# Editing a nanobody against an ImmA/IrrE family metallo-endopeptidase

The target is an ImmA/IrrE family metallo-endopeptidase from Eubacteriales, possibly a single domain of it: MSLCEVVEKDSVIAELVDLGKRKDLEIIIKPFKSRARGLMVGKTIAIRKGLSIEEMRYTLAHEMAHAYLHSDKGNTIFSEKHSEYEEQADRAAMMLLDLLEKKKALN

The starting nanobody, numbered sequentially along its chain: EVQLVESGGGVVQPGGSLRLSCAASGSIPSLYAMAWYRQAPGKQRELVALISASGNTYSADSVKGRFTISRVNAKDTVYLQMNSLRPEDTALYYCYMLYIASGRLLEYWGQGTLVTVSS

Folding the sequences together gives this model.
């Protein structure tokens, strides 16, 4: 399923993609050779092809948390304290997804 | 704009308790998440507890069972109840708000309230 097809099927992912575009992030879906579900390199977020909608929501929100909420920390700091920043990104993703899902439910 | 004002910090002995408050004022959005972060000297700022827009909560492992976040929706106020305080809980505690407006993800930080745990 292409990114365009996913955006048409799921409004939460559509809003996540729009938030990313406003931060000048490129979002792509591609096959991965590793078991990773997503990664961010520079201004590009790559999402593993074949994820469920729910997996894709979480993975994208997690990468967005790195780009939006921790961008001031720099990539060098993130690589040195990876596990701590991954936990913070998970919790920020929880807050972001909850915001988007509750916003959807009220509309 | 939103303003966040923390209060309730102070000096307390080990094993004691404190309750931090964070009052939001200004143009408060209808949907928002709130959290408490802390920063000890020489350390990075870390998440302590959060409450989502739906009211779901999380506390960091280092404070689980001792700290509780809660929210009073009618007052746009979030609390952090801190029990069984330890010297390693000494830090500047920051209130944090996250919301979405106009296609942007927006975050606000308070100025912080100091908690000192020492004998």
């Amino acid at each position: 399923m292409s990114l365009c097809e996913v955006v048409e099927k799921d409004s939460v992912i559509a809003e996540l993609v729009d938030l990313g575009k406003r931060k000048d992030l490129e979002i792509i879906i591609k096959p991965f050779k590793s078991r990773a579900r997503g990664l961010m390199v520079g201004k590009t977020i790559a999402i593993r092809k074949g994820l469920s909608i729910e997996e894709m929501r979480y993975t994208l929100a997690h990468e967005m948390a790195h780009a939006y909420l921790h961008s001031d920390k720099g990539n060098t700091i993130f690589s040195e304290k990876h596990s701590e920043y991954e936990e913070q990104a998970d919790r920020a993703a929880m807050m972001l997804l909850d915001l988007l899902e509750k916003k959807k439910a009220l509309n | 704009e939103v303003q966040l004002v923390e209060s309730g910090g102070g000096v307390v002995q080990p094993g004691g308790s404190l309750r931090l408050s964070c009052a939001a004022s200004g143009s408060i959005p209808s949907l928002y998440a709130m959290a408490w972060y802390r920063q000890a000297p020489g350390k990075q700022r870390e998440l302590v507890a959060l409450i989502s827009a739906s009211g779901n909560t999380y506390s960091a492992d280092s404070v689980k069972g001792r700290f509780t976040i809660s929210r009073v929706n009618a007052k746009d106020t979030v609390y952090l109840q801190m029990n069984s305080l330890r010297p390693e809980d000494t830090a500047l505690y920051y209130c944090y708000m996250l919301y979405i407006a106009s296609g942007r993800l927006l975050e606000y930080w308070g100025q912080g309230t100091l908690v000192t745990v020492s004998s």

All structures and binding effects described here are computed predictions, not measurements.

## Trial 1: A53R + L98F

Is A53R + L98F predicted to gain affinity over the parent, meaning the best design so far?

Result: No, predicted affinity falls sharply. In the parent, A53 in CDR2 makes a backbone hydrogen bond to target D98, and both it and L98 in CDR3 lean on target L99. The variant has no reliable binding pose. Either larger side chain may crowd this spot.

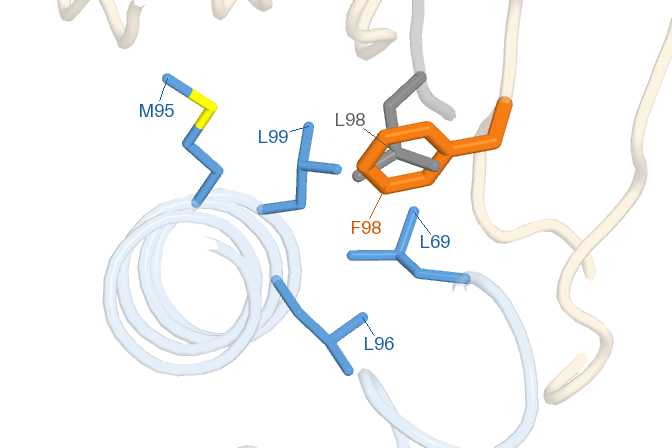
L98F near target L69, M95, L96 and L99, with the old side chain gray, the new one orange and target residues blue. These views use one predicted model apiece and draw its polar contacts as dashes; only those that persist from model to model count as bonds in the text.

## Trial 2: Y58W + S102D + G103S + L105W

Does this variant show enhanced predicted affinity over the parent?

Result: Yes, enhanced, and it becomes the parent. In CDR3, L105 touched target Y68 and L96, while W105 also reaches A65 and L69, plausibly filling that hydrophobic patch better. In CDR2, W58 keeps the tyrosine's hydrogen bond to target E87 and contact with R91, and rests against E87 too. Binder D102 and S103 only graze the target. No single edit can claim the gain.

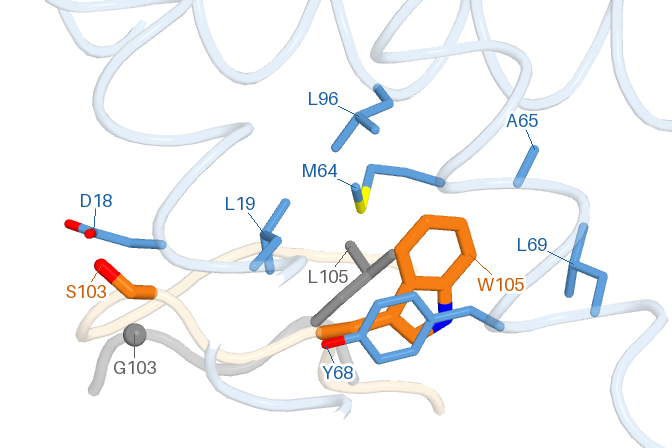
L105W and G103S near target D18, L19, A65, Y68, L69 and L96.

## Trial 3: L31F + Y32Q + A53M + I100V

Would the binder be expected to bind better or worse after these edits?

Result: Much worse, with no trustworthy pose. In the parent's CDR1, L31 lies against target K102, K103 and L106, and Y32 brushes L99. Binder A53 holds its backbone bond to target D98, and I100 in CDR3 meets target L19, L96 and L100. Position 53 has again grown, but any of the edits could be responsible.

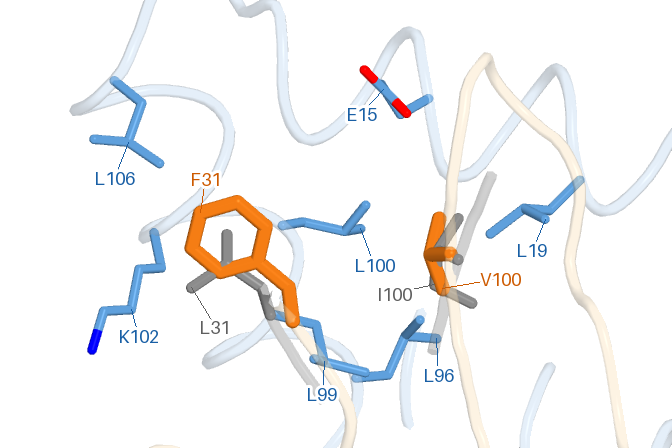
I100V and L31F near target L19, L96, L100, K102 and L106.

## Trial 4: S52T + W58Y + D102S + W105L

How does this variant fare against the target in the prediction, compared with the parent?

Result: About equally, so the parent stays. Going back to L105 gives up target A65 and L69, and binder Y58 trades target E87 for M94. Binder S102 remains peripheral. In CDR2, T52 adds target M94 to the serine's contact with D98, so gains and losses may cancel.

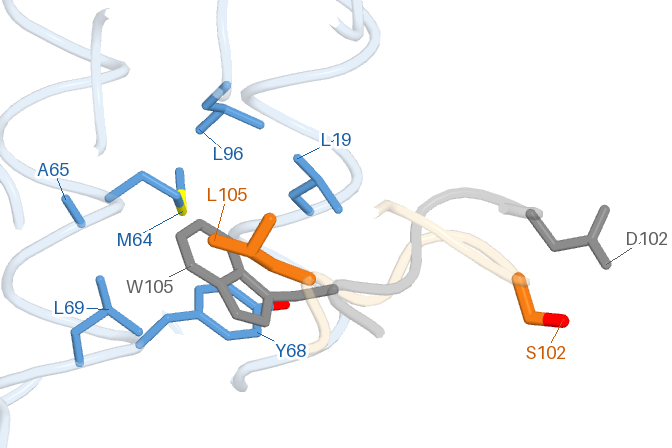
W105L and D102S, shown with target A65, Y68, L69 and L96.

## Trial 5: W58Y + D102S

Is W58Y + D102S predicted to be a gain-of-affinity pair?

Result: No, modelled affinity drops steeply and no dependable pose emerges. The pair removes the tryptophan that meets target E87 and R91, plus an aspartate that skims the positively charged R22 and K103. Both edits were tolerated in trial 4, so their effect seems to depend on the rest of the binder.

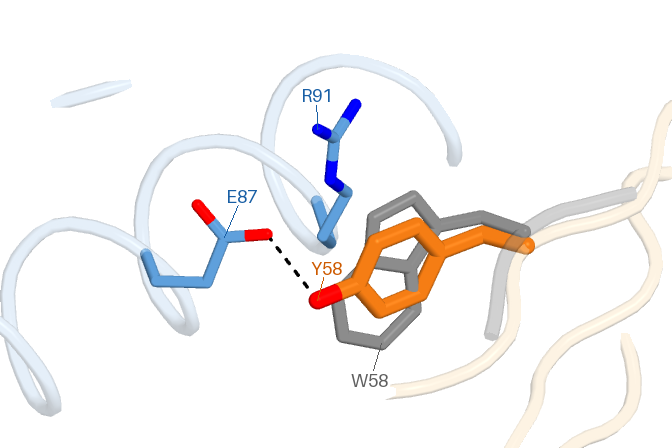
W58Y beside target E87 and R91.

## Trial 6: I100V + A101E

Does the I100V + A101E variant show enhanced computed affinity over the parent?

Result: Yes, enhanced, and both edits carry forward. Locally, CDR3 touches less: V100 keeps target L100 but loses L19 and L96, and E101 has no lasting contact where alanine grazed target K103. In the framework, however, Q44 now meets target E84, and R45 gains a backbone hydrogen bond to target Q88. The nanobody may be seated more favorably as a whole.

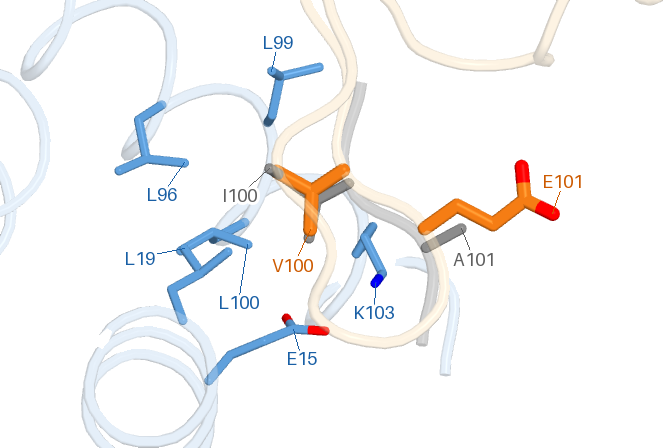
I100V and A101E near target L19, L96, L100 and K103.

## Trial 7: L50Y + Y99I

Would predicted binding be better or worse after L50Y + Y99I?

Result: Far worse. In CDR2, L50 sits against target R91, M94 and M95, whereas tyrosine loses M94. In CDR3, I99 gives up the tyrosine's faint touch on target L99. Binder S52 gains a hydrogen bond to target D98, but binder Q44 and W58 lose their packing against target E84 and E87. The rigid ring at 50 may fit poorly, though it is not tested alone.

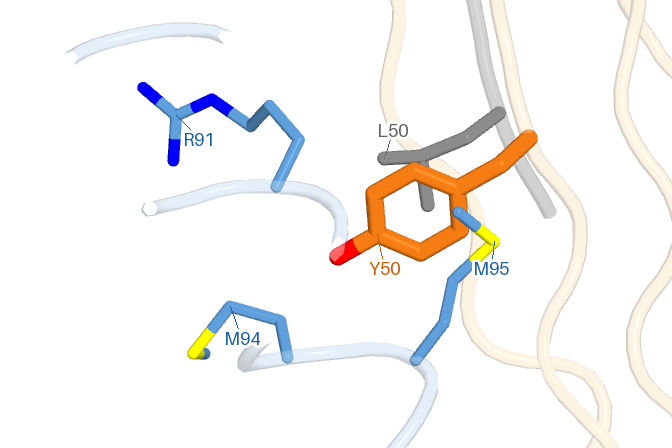
L50Y beside target R91, M94 and M95.

## Trial 8: S52T + S54E + D102H + R104N

How does this variant fare against the parent in the model?

Result: It fares much worse. In CDR2, S54 hydrogen-bonds to target D98 through both backbone and side chain. E54 keeps only the backbone bond and puts negative charge beside that aspartate, a likely penalty. The framework contacts gained in trial 6 also vanish. The other edits look benign: T52 adds target M94 and M95, H102 retains a backbone bond to target R22, and N104 replaces a like-charge pairing with R22 by a hydrogen bond.

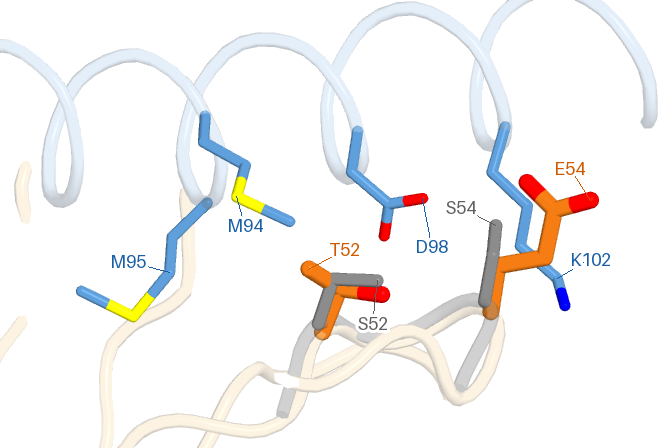
S54E and S52T near target M94, M95, D98 and K102.

## Trial 9: S52T

Is S52T alone a gain-of-affinity substitution in the prediction?

Result: Yes, predicted affinity improves, and this becomes the parent. Serine touched only target D98, while threonine also reaches M94 and M95. Binder W58 picks up M94 as well. The extra methyl group probably fills a small gap beside the methionines, which suggests that trial 8's loss came from its other edits.

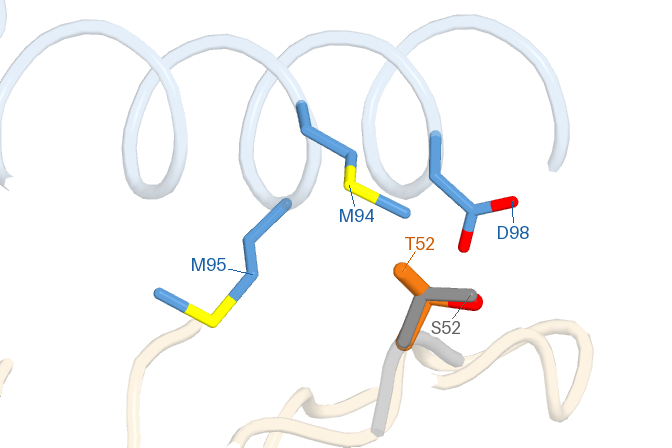
S52T beside target M94, M95 and D98.

## Trial 10: Y32W

Does the Y32W variant show enhanced predicted affinity over the parent?

Result: No, comparable, and the edit is not kept. Either ring at this CDR1 position only brushes target L99. Binder A35 and Y96 gain contacts with target M95 and L69, respectively, without evident benefit.

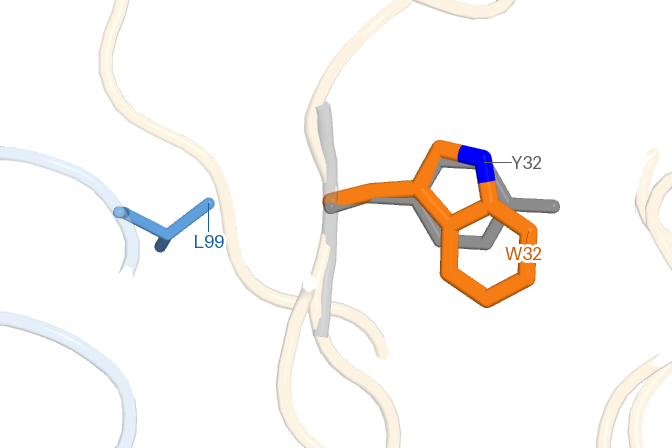
Y32W beside target L99.

## Trial 11: Y32G + S54G + Y96V + L98P

Would the binder be expected to bind better or worse after these edits?

Result: Much worse, and the model finds no convincing pose. Glycine at 54 removes a hydroxyl that bonds to target D98, and proline replaces the leucine resting on target L99. Binder Y32 and Y96 touch the target only lightly, but their rings may support the loops. The causes cannot be separated.

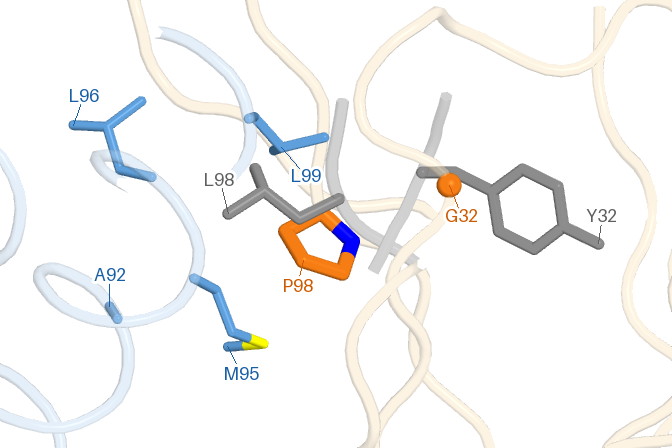
L98P and Y32G, laid onto the parent's pose, near target A92, M95, L96 and L99.

## Trial 12: Y32E + Y96L

How does Y32E + Y96L fare in the prediction, compared with the parent?

Result: It fares far worse, again without a credible pose. Binder Y32 skims target L99, and Y96 in CDR3 skims target L69 and M95. Such light contacts do not explain the loss. The rings may help shape the binder, or the new charge may be unwelcome.

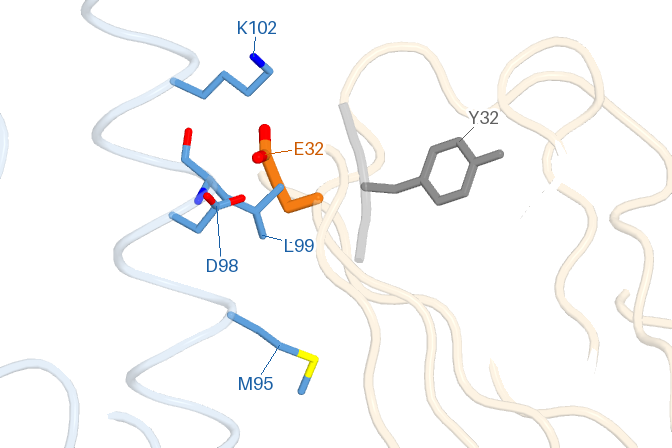
Y32E, laid onto the parent's pose, near target M95, D98, L99 and K102.

## Trial 13: W105F

Is W105F predicted to be a gain-of-affinity substitution?

Result: No, it greatly reduces predicted affinity. Phenylalanine keeps target Y68 and L96 but loses A65 and L69, and binder Q44 and R45 lose their hold on target E84 and Q88. Tryptophan's broader ring appears to anchor this parent. Leucine was tolerated alongside other edits in trial 4, so size may not be the whole story.

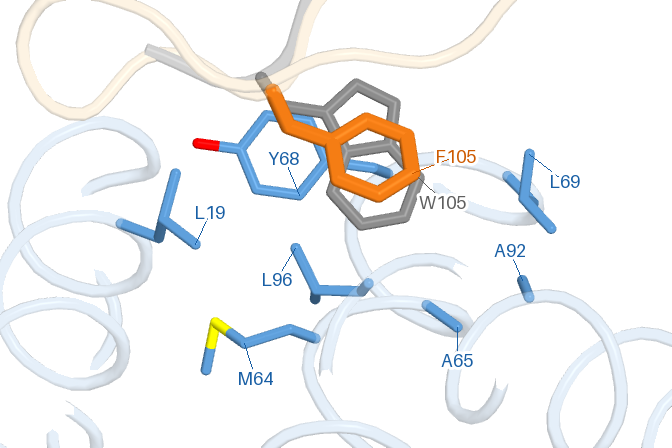
W105F among target A65, Y68, L69 and L96.

## Trial 14: Y99W

Does the Y99W variant show enhanced modelled affinity over the parent?

Result: No, comparable, so the parent stands. Like tyrosine, tryptophan at this CDR3 position just grazes target L99, so its extra surface seems to go unused. Binder W58 loses target M94 at no clear cost.

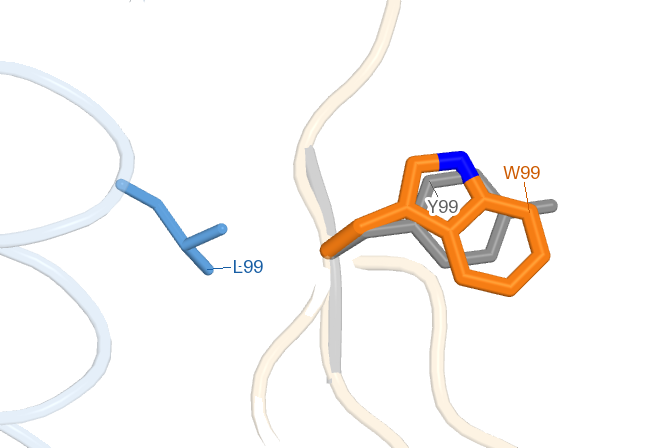
Y99W beside target L99.

## Trial 15: Y32V + S103P

Would predicted binding be better or worse after Y32V + S103P?

Result: Far worse, with no reliable pose. In the parent, S103 in CDR3 rests against target D18, and proline could distort that loop by restricting its backbone. The variant also removes the ring at binder position 32 that brushes target L99, as did the poorly scoring variants of trials 3, 11 and 12.

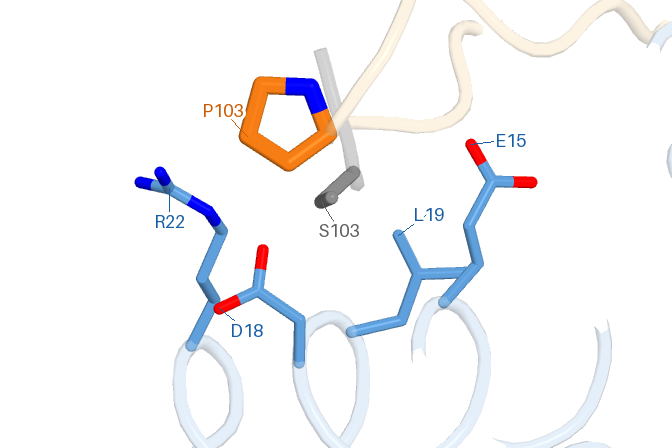
S103P near target E15, D18, L19 and R22.

## Trial 16: T52H

How does T52H fare against the target in the model, compared with the parent?

Result: It fares much worse. Histidine touches the same target M94, M95 and D98 as threonine, and binder A53 regains target L99. Yet the framework contacts from Q44 and R45 to target E84 and Q88 disappear. A rigid, polar ring may suit the methionines poorly and shift the whole binder.

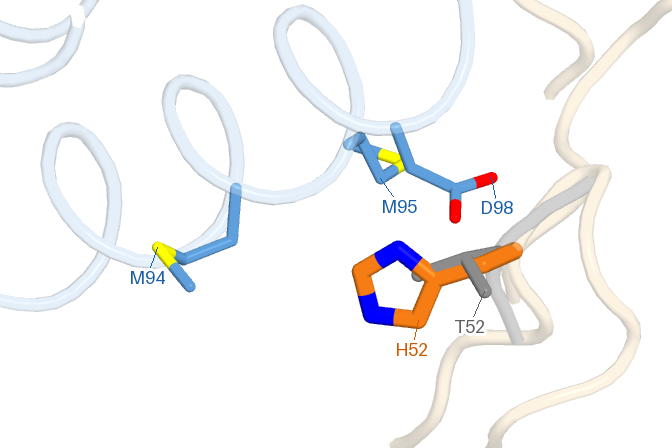
T52H beside target M94, M95 and D98.

## Trial 17: Y99H

Is Y99H a gain-of-affinity substitution in the prediction?

Result: No, predicted affinity is essentially unchanged, and the parent stays. Histidine makes the same glancing contact with target L99 as tyrosine. With tryptophan also neutral, this position seems indifferent to which of these rings it carries.

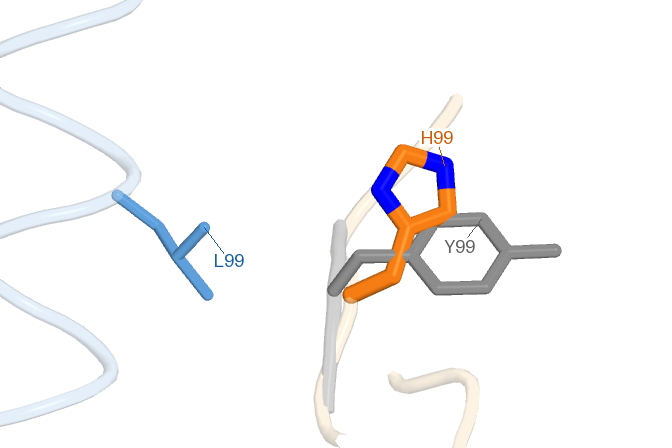
Y99H beside target L99.

## Trial 18: T52L

Does the T52L variant show enhanced predicted affinity over the parent?

Result: No, comparable, and T52 stays. Leucine keeps target M94, M95 and D98, while binder L50 and W58 lose M94 and binder Y96 gains target L69. Unlike histidine, a flexible aliphatic side chain seems to fit, though perhaps by taking over its neighbors' contacts.

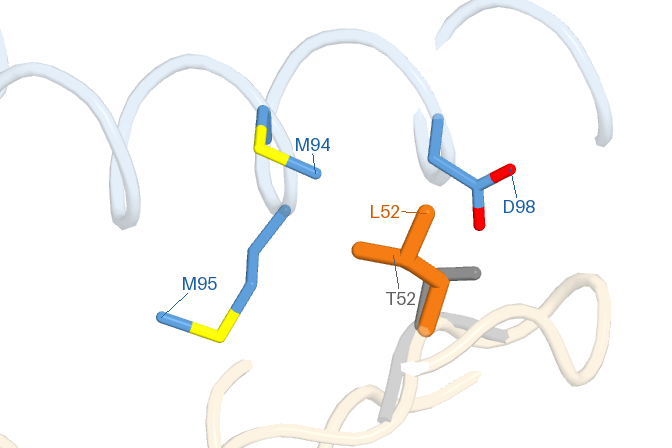
T52L beside target M94, M95 and D98.

## What this target wants

The best design comes from trial 9 and is predicted to bind far better than the start, with a confidently modelled interface. It carries S52T + Y58W + I100V + A101E + S102D + G103S + L105W.

Its sequence: EVQLVESGGGVVQPGGSLRLSCAASGSIPSLYAMAWYRQAPGKQRELVALITASGNTWSADSVKGRFTISRVNAKDTVYLQMNSLRPEDTALYYCYMLYVEDSRWLEYWGQGTLVTVSS

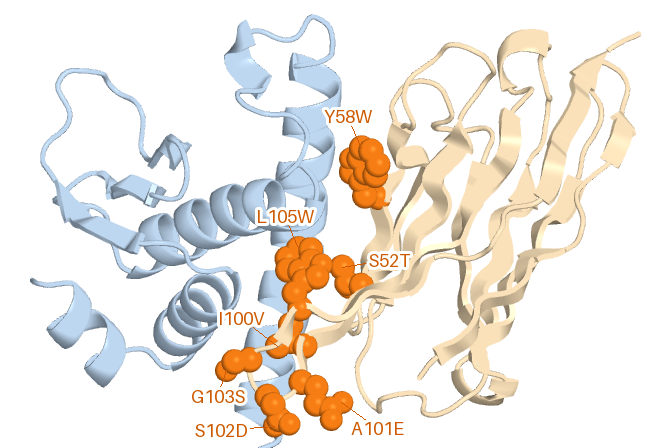
The final complex, with the target pale blue, the binder pale orange and side chains that differ from the start as orange spheres.

The predictions favor a binder that covers hydrophobic patches on the target's helices. In CDR3, tryptophan at 105 spans target A65, Y68, L69 and L96, while L98 and V100 meet target L99 and L100. In CDR2, L50, T52 and W58 gather around target R91, M94 and M95. Position 52 does best with threonine or leucine, and L31 in CDR1 covers target K102, K103 and L106.

The favored polar contacts center on target D98, which bonds to the backbone of binder A53 and S54 and to the S54 hydroxyl. The framework also contributes: binder residues 44 to 47 lie along target E84, Q88 and R91, and several large predicted losses coincide with weaker contact there.

The clearest substitutions to avoid are histidine at 52 and phenylalanine at 105. Evidence from combined edits also argues against bulk at 53, tyrosine at 50, negative charge at 54, proline in CDR3 and losing the aromatic rings at 32 and 96. At position 99, the predictions accept tyrosine, tryptophan and histidine about equally.